# Editing a minibinder against an EthD domain-containing protein

The target is an EthD domain-containing protein from Rhodobacterales.

Target sequence: MGSERQDVKRTSFLAAKDGIERDDFIAYWTGIHAPIAAKLPGLVHYSISILDGAQALRSPGGREVIGFATLGFASDADVGPAVGSPEGAAAARDLENFAEEVLRFEVQDTVLID

Starting binder: SVQDLIDLIRAAIKEANAIKLPKIAHILSLFLSQVKKASPEKQKIYLEFTKQLRDEIERVKAEQN

Computed backbone of the complex, before any changes:
């Protein structure tokens, strides 16, 4: 067996902008935003994780953090070009339609089961 | 301090595992991996989120008892 795959995972925790209900936020996120973000060049992983319970996390502004998205790339060098691409710009613009990005970070993953 | 935050997150992970809340433990583990390299601004967010998750752990624990 070859070596395990190494991913750079970029994780963003999102809260809904004021006036957007949880179910509407999730529907837009998964139905409208995700197809836009999935076009980022170099993606090898994309997932959305919805947090259990409405009271789990609150942004500094007091709004519910509804979940987090994770974008995976094969190397750290792939992240900048993806984010800076036209597709990255389109995803960033669309994010402003529904979400506040509360927290973002990158991790290095060893992918053991795909 | 950064070490105090690290210690708090580690304690919260143990608490979550003790009452079998693996999703909360996973989120806390992600925070733990980031704390040392995080800006002071992000460290405040990690601290606040960790406190909120500990409150949720205590709420669930009380329901079990």
């Amino acid at each position: 067996m070859g070596s395990e795959r190494q991913d750079v995972k970029r994780t963003s925790f999102l809260a809904a902008k004021d006036g957007i209900e949880r179910d509407d936020f999730i529907a837009y996120w998964t139905g409208i935003h995700a197809p836009i973000a999935a076009k980022l060049p170099g993606l090898v992983h994309y997932s959305i994780s919805i947090l259990d319970g409405a009271q789990a996390l609150r942004s500094p502004g007091g709004r519910e953090v509804i979940g987090f998205a994770t974008l995976g790339f094969a190397s750290d060098a792939d992240v900048g070009p993806a984010v800076g691409s036209p597709e990255g710009a389109a995803a960033a613009r669309d994010l402003e339609n529904f979400a506040e990005e509360v927290l973002r970070f990158e991790v290095q993953d060893t992918v053991l089961i795909d | 301090s950064v070490q105090d935050l690290i210690d708090l997150i580690r304690a919260a992970i143990k608490e979550a595992n003790a009452i079998k809340l693996p999703k909360i433990a996973h989120i806390l583990s992600l925070f733990l991996s980031q704390v040392k390299k995080a800006s002071p601004e992000k460290q405040k967010i990690y601290l606040e989120f960790t406190k909120q998750l500990r409150d949720e752990i205590e709420r669930v624990k009380a329901e079990q008892n």

All structures and binding outcomes here are computer predictions, not measurements.

## Step 1: Q52->L

Binder Q52, in helix 3, rests against target L57 and R58 and hydrogen-bonds to the R58 backbone. With leucine in its place, the design is predicted to bind far more weakly, and the starting design remains the current lead. The variant has no reliable placement on the target. Leucine is similar in size to glutamine but lacks its amide, so losing the hydrogen bond is a plausible cause.

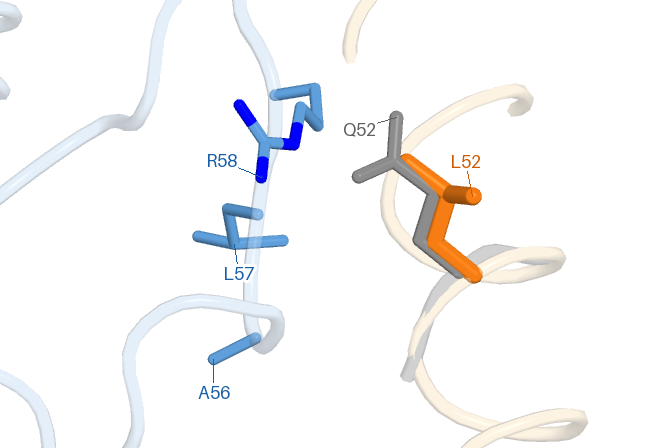
Q52->L, overlaid on the earlier pose near target A56, L57 and R58, with the old side chain gray, the new one orange and target residues blue. Dashes in these pictures mark polar contacts in a single prediction; a bond that most other predictions lack is treated as absent in the text.

## Step 2: K23->I and Q52->S

Isoleucine replaces binder K23, a helix 2 residue with no consistent target contact, and serine replaces Q52 beside target L57 and R58. Predicted affinity falls sharply, and neither edit is kept. No dependable bound arrangement emerges. Serine can hydrogen-bond but may be too short to reach the R58 backbone, although its effect cannot be separated from that of K23->I.

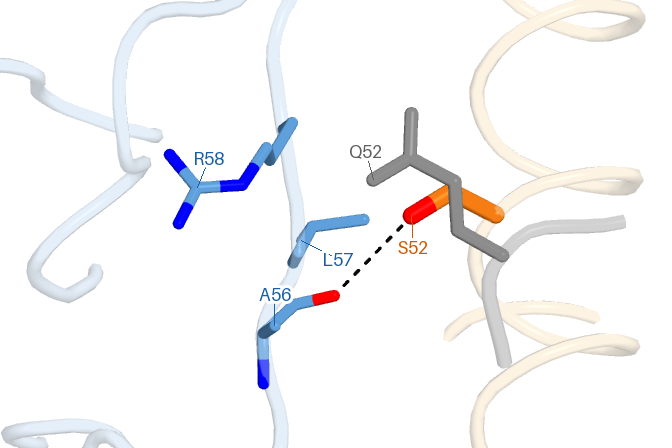
Q52->S beside target A56, L57 and R58.

## Step 3: F49->D

Binder F49, in helix 3, lies against target L57, V65, V102 and L103. Changing it to aspartate gives a design that ranks far worse than the current lead and is set aside. Its position on the target is uncertain. The edit trades a large ring for a small charged group, which is probably costly to bury among leucines and valines.

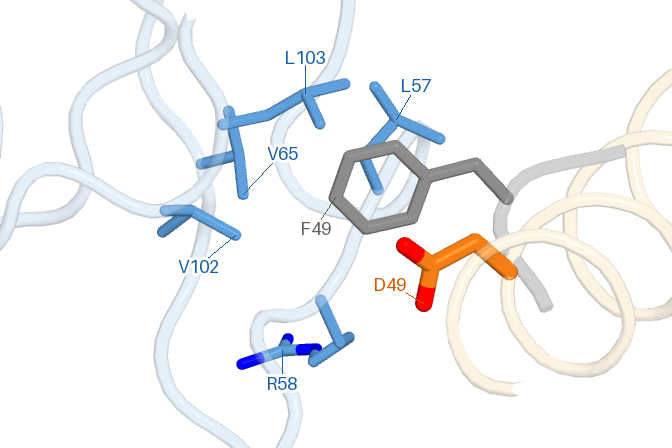
F49->D, overlaid on the earlier pose, with target L57, R58, V65, V102 and L103.

## Step 4: Q52->K

Lysine takes the place of binder Q52, the neighbor of target L57 and R58. The variant is predicted to bind much more weakly, so the current lead stands. There is no trustworthy complex to inspect. Lysine has length and can donate hydrogen bonds, but its charged tip may be a poor substitute for a neutral amide, especially next to an arginine.

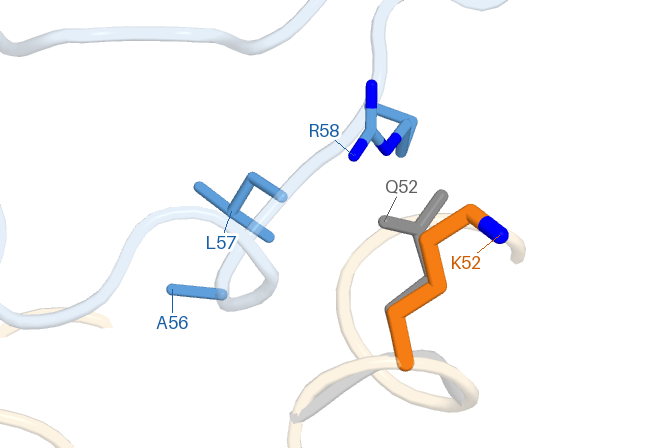
Q52->K, overlaid on the earlier pose, with target A56, L57 and R58.

## Step 5: F49->V

Binder F49, whose ring covers target L57, V65, V102 and L103, becomes valine. Predicted affinity falls steeply, and the edit is dropped. The binder finds no well-defined seat on the target. Since valine is nonpolar, charge alone cannot account for both results at this position. Valine and aspartate are both much smaller than phenylalanine, suggesting that this patch needs a broad side chain.

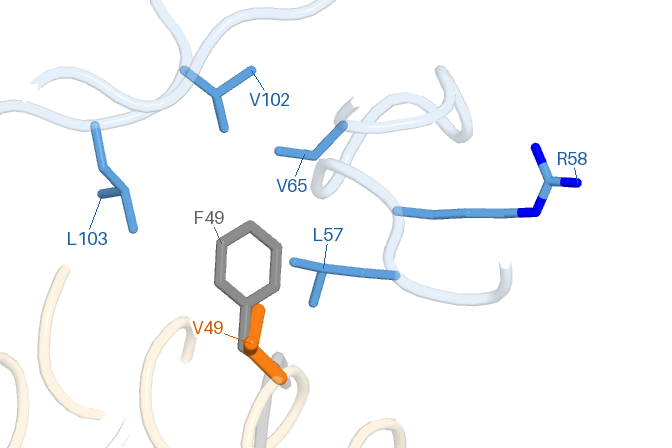
F49->V with target L57, R58, V65, V102 and L103.

## Step 6: L30->M

In helix 2, binder L30 touches target F105 and is changed to methionine. This design is predicted to bind more tightly and becomes the current lead. M30 keeps the contact with F105 and also reaches target F68. Methionine is longer and more flexible than leucine, which probably lets it fit against both aromatic rings while keeping the interface nonpolar.

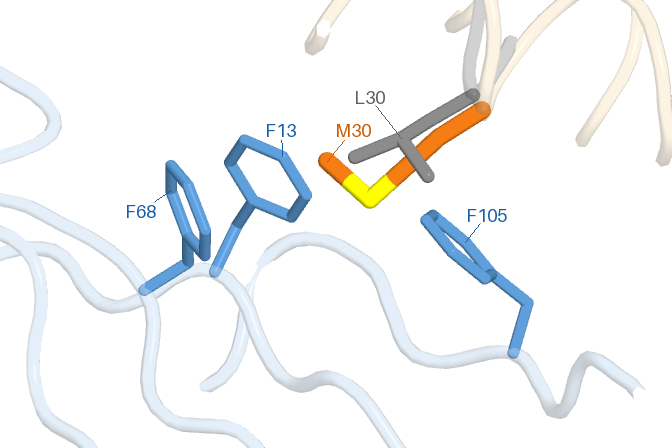
L30->M with target F13, F68 and F105.

## Step 7: Q52->V

With M30 carried forward, valine replaces binder Q52, which contacts target L57 and hydrogen-bonds to the R58 backbone. The result ranks far worse, and glutamine stays. How this variant would sit on the target is unresolved. Valine has neither the reach nor the amide of glutamine, consistent with the idea that this position needs both.

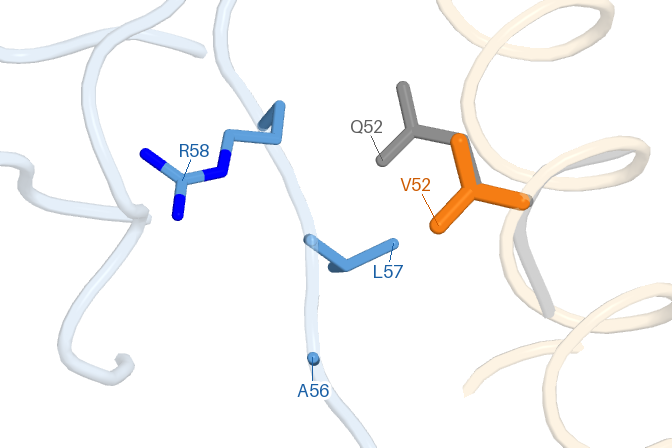
Q52->V, overlaid on the earlier pose, with target A56, L57 and R58.

## Step 8: F31->M and K37->R

Two binder residues in helix 2 change: F31, now lying against target F13 and F105, becomes methionine, and K37, which grazes target E106, becomes arginine. Predicted affinity falls a long way, and the pair is discarded.

M31 retains only F105, and R37 has no lasting contact. Binder M30 shifts from target F68 to T11 and F13, while binder K42 loses its hydrogen bond to the target R104 backbone. Removing a ring from an aromatic cluster may unsettle the surrounding packing, but either edit could contribute.

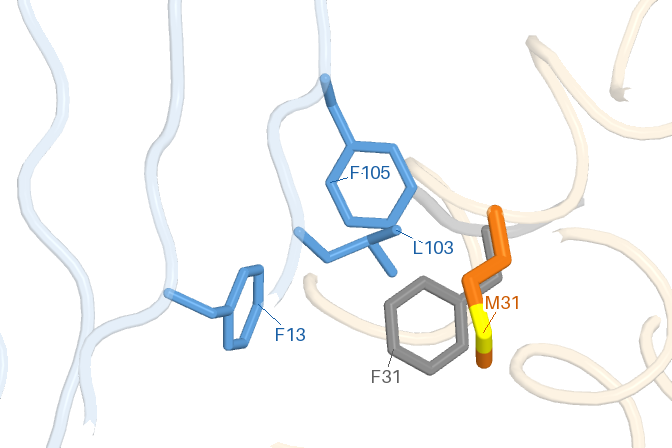
F31->M with target F13, L103 and F105.

## Step 9: S33->I

Binder S33, in helix 2, only brushes target V107. With isoleucine there, the design is predicted to bind much more weakly, leaving the current lead in place. I33 makes the same marginal contact, while binder I24 loses its packing against target Q55 and binder F31 loses target F105. The added bulk appears to disturb how the helix sits without gaining anything locally.

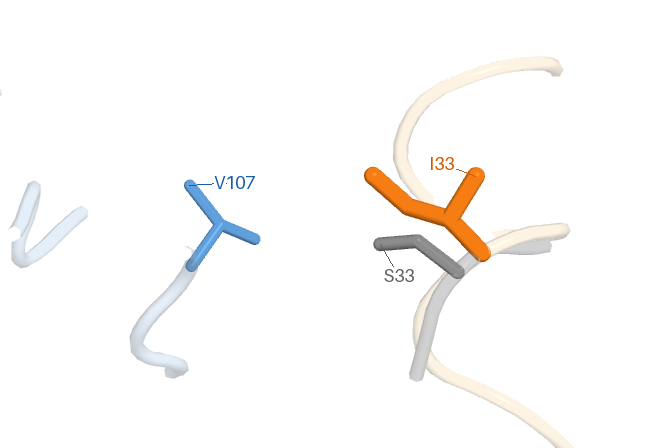
S33->I beside target V107.

## Step 10: Q34->R and K42->P

Binder Q34, in helix 2, touches target F105 and hydrogen-bonds to the E106 backbone. Binder K42, in helix 3, touches target L103 and hydrogen-bonds to the R104 backbone. Changed to arginine and proline respectively, they give a design that ranks far worse and is not kept.

No credible binding geometry is found. Proline cannot reproduce lysine's hydrogen bond and may distort the helix, while arginine may fit poorly against the target strand. The share of each edit is unknown.

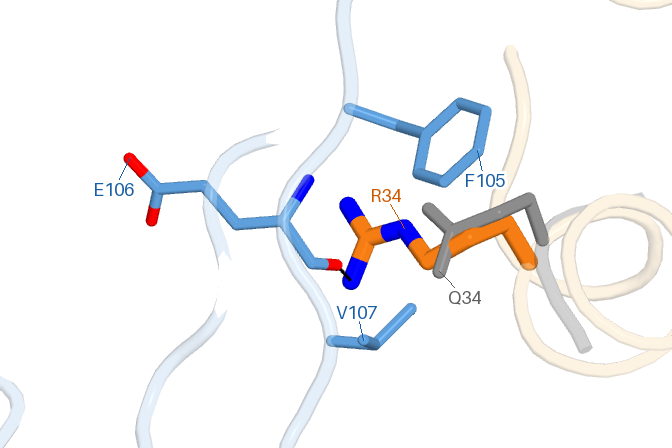
Q34->R with target F105, E106 and V107.

## Step 11: S33->F

Phenylalanine replaces binder S33, just within reach of target V107. There is a large fall in predicted affinity, so serine is retained. The new ring finds no stable partner on the target. Binder F31 and Y46 both lose target F105, and binder I45 loses target L103. As with isoleucine, a larger nonpolar residue seems to disrupt packing elsewhere, though the contacts do not show how.

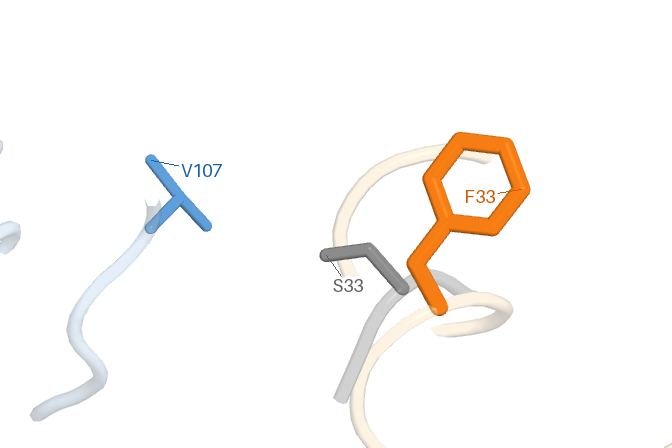
S33->F beside target V107.

## Step 12: M30->L and K42->S

Binder M30, against target F68 and F105, returns to leucine. Serine replaces binder K42, which meets target L103 and hydrogen-bonds to the R104 backbone. The variant is predicted to bind far more weakly, and both edits are dropped.

It cannot be placed reliably on the target. This sequence differs from the starting design only by K42->S, and that design has a defined interface with L30. The comparison points to K42 as important, probably because its long side chain reaches the target strand.

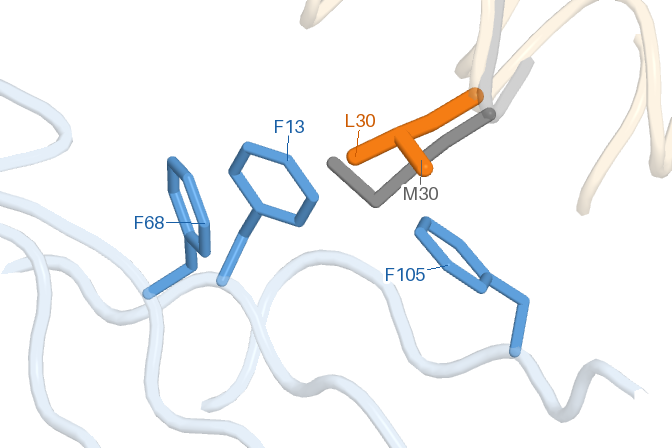
M30->L with target F13, F68 and F105.

## Step 13: Q34->V and L53->F

Valine replaces binder Q34, which contacts target F105 and the E106 backbone. Phenylalanine replaces binder L53, a helix 3 residue touching target L57. Predicted affinity rises, and both edits join M30 in the current lead.

V34 gives up the hydrogen bond but stays against F105, and F53 adds target Q55 to its L57 contact. Binder M30 also gains target V107, and binder F31 gains target L103. Broader packing may outweigh the lost hydrogen bond, although neither edit can be credited alone.

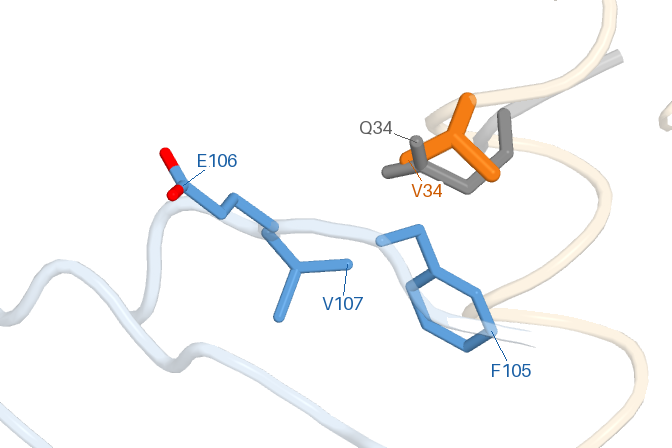
Q34->V with target F105, E106 and V107.

## Step 14: I19->L and K23->M

Binder I19, in helix 1, has no regular target contact and becomes leucine. Binder K23, which in the current lead rests on target Q55, becomes methionine. The design ranks better and takes over as the current lead.

L19 still has no steady partner, while M23 keeps Q55 and reaches target F68. Binder M30 gains target T11 as well. An uncharged, flexible side chain plausibly suits the F68 ring better than lysine does, but an indirect contribution from L19 cannot be excluded.

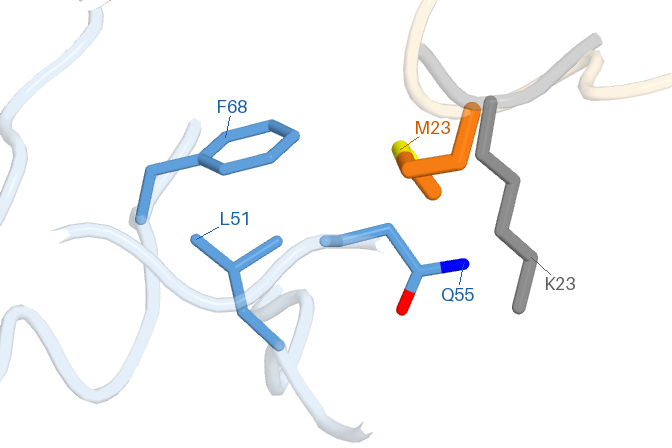
K23->M with target L51, Q55 and F68.

## Step 15: M30->R

Binder M30 now touches target T11, F68, F105 and V107. With arginine substituted, the design is predicted to bind more weakly, so methionine stays. R30 keeps F105 and V107 and forms a salt bridge with target D109, but loses T11 and F68. The new charge pair apparently does not repay the packing given up on this largely nonpolar surface.

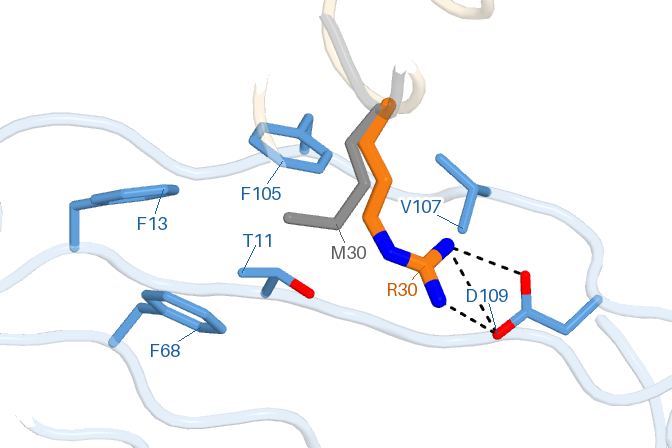
M30->R with target T11, F13, F68, F105, V107 and D109.

## Step 16: I24->R

Arginine replaces binder I24, a helix 2 residue in light contact with target A54 and Q55. The variant ranks far worse, and the current lead is unchanged. R24 hydrogen-bonds to the A54 backbone, while binder E56 loses its packing against that same residue. Arginine may crowd out E56, but this modest exchange does not fully explain so large a fall.

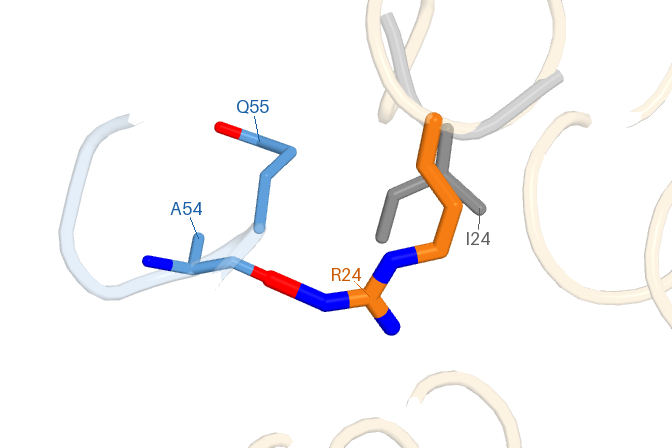
I24->R with target A54 and Q55.

## Step 17: Q52->E and E56->L

In helix 3, glutamate replaces binder Q52 beside target L57 and R58, and leucine replaces binder E56, which touches target A54. Predicted affinity falls markedly, to far below that of the current lead, and neither edit is kept.

The binder shifts on the target. E52 only skims target L57 through P60, without the backbone hydrogen bond, and L56 settles against target Q55 and L57. Binder E48 and F49 gain target P60, and F49 also gains target F13, but binder M23, M30 and V34 lose target Q55, T11 and F105 respectively. Charged glutamate cannot donate a hydrogen bond as glutamine does, which may release the target loop, though L56 could also drive the shift.

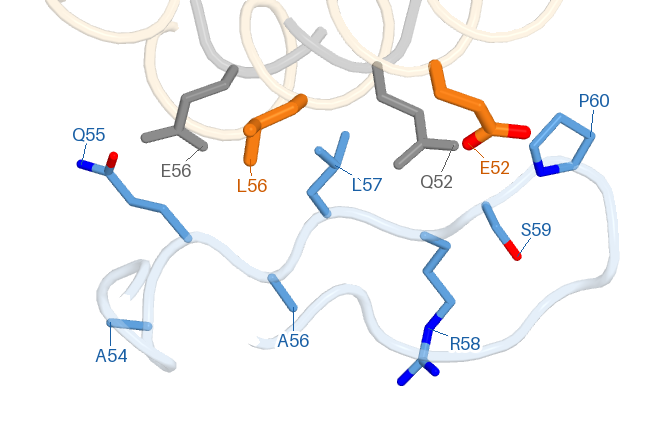
Q52->E and E56->L with the target loop from A54 to P60.

## The final design

The best design is the one from step 14, which ranks far better than the start and has a confidently predicted interface. It carries I19->L, K23->M, L30->M, Q34->V and L53->F.

Final sequence: SVQDLIDLIRAAIKEANALKLPMIAHILSMFLSVVKKASPEKQKIYLEFTKQFRDEIERVKAEQN

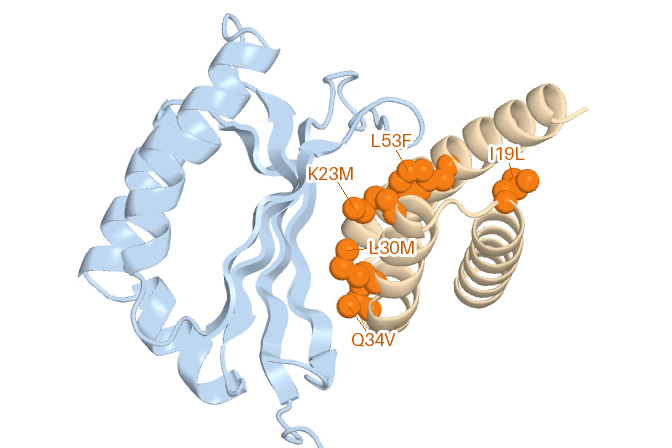
The final complex, with the target pale blue, the binder pale orange and the side chains that differ from the start shown as orange spheres.

## What this target wants from a binder

The predictions favor broad nonpolar coverage of the target's strands, particularly F13, F68, L103 and F105. Binder helix 2 supplies it through M23, I27, M30, F31 and V34. The clearest evidence is at position 30, where flexible, uncharged methionine ranks above both leucine and arginine. Support for methionine at 23, valine at 34 and aromatic rings at 31 and 53 comes from paired edits and is less certain.

On binder helix 3, the predictions favor a large hydrophobic side chain at 49, against target L57, V65 and L103, with binder I45, Y46 and F53 extending the packing. They also favor keeping two hydrogen bonds to the target backbone, from binder Q52 to R58 and from binder K42 to R104. Every variant that replaces either residue ranks far worse.

The changes to avoid are replacing those two polar residues, shrinking F49, putting a bulky nonpolar group in place of S33, and introducing arginine at binder position 24 or 30. In both arginine variants, a new polar interaction comes with lost packing, and predicted affinity falls.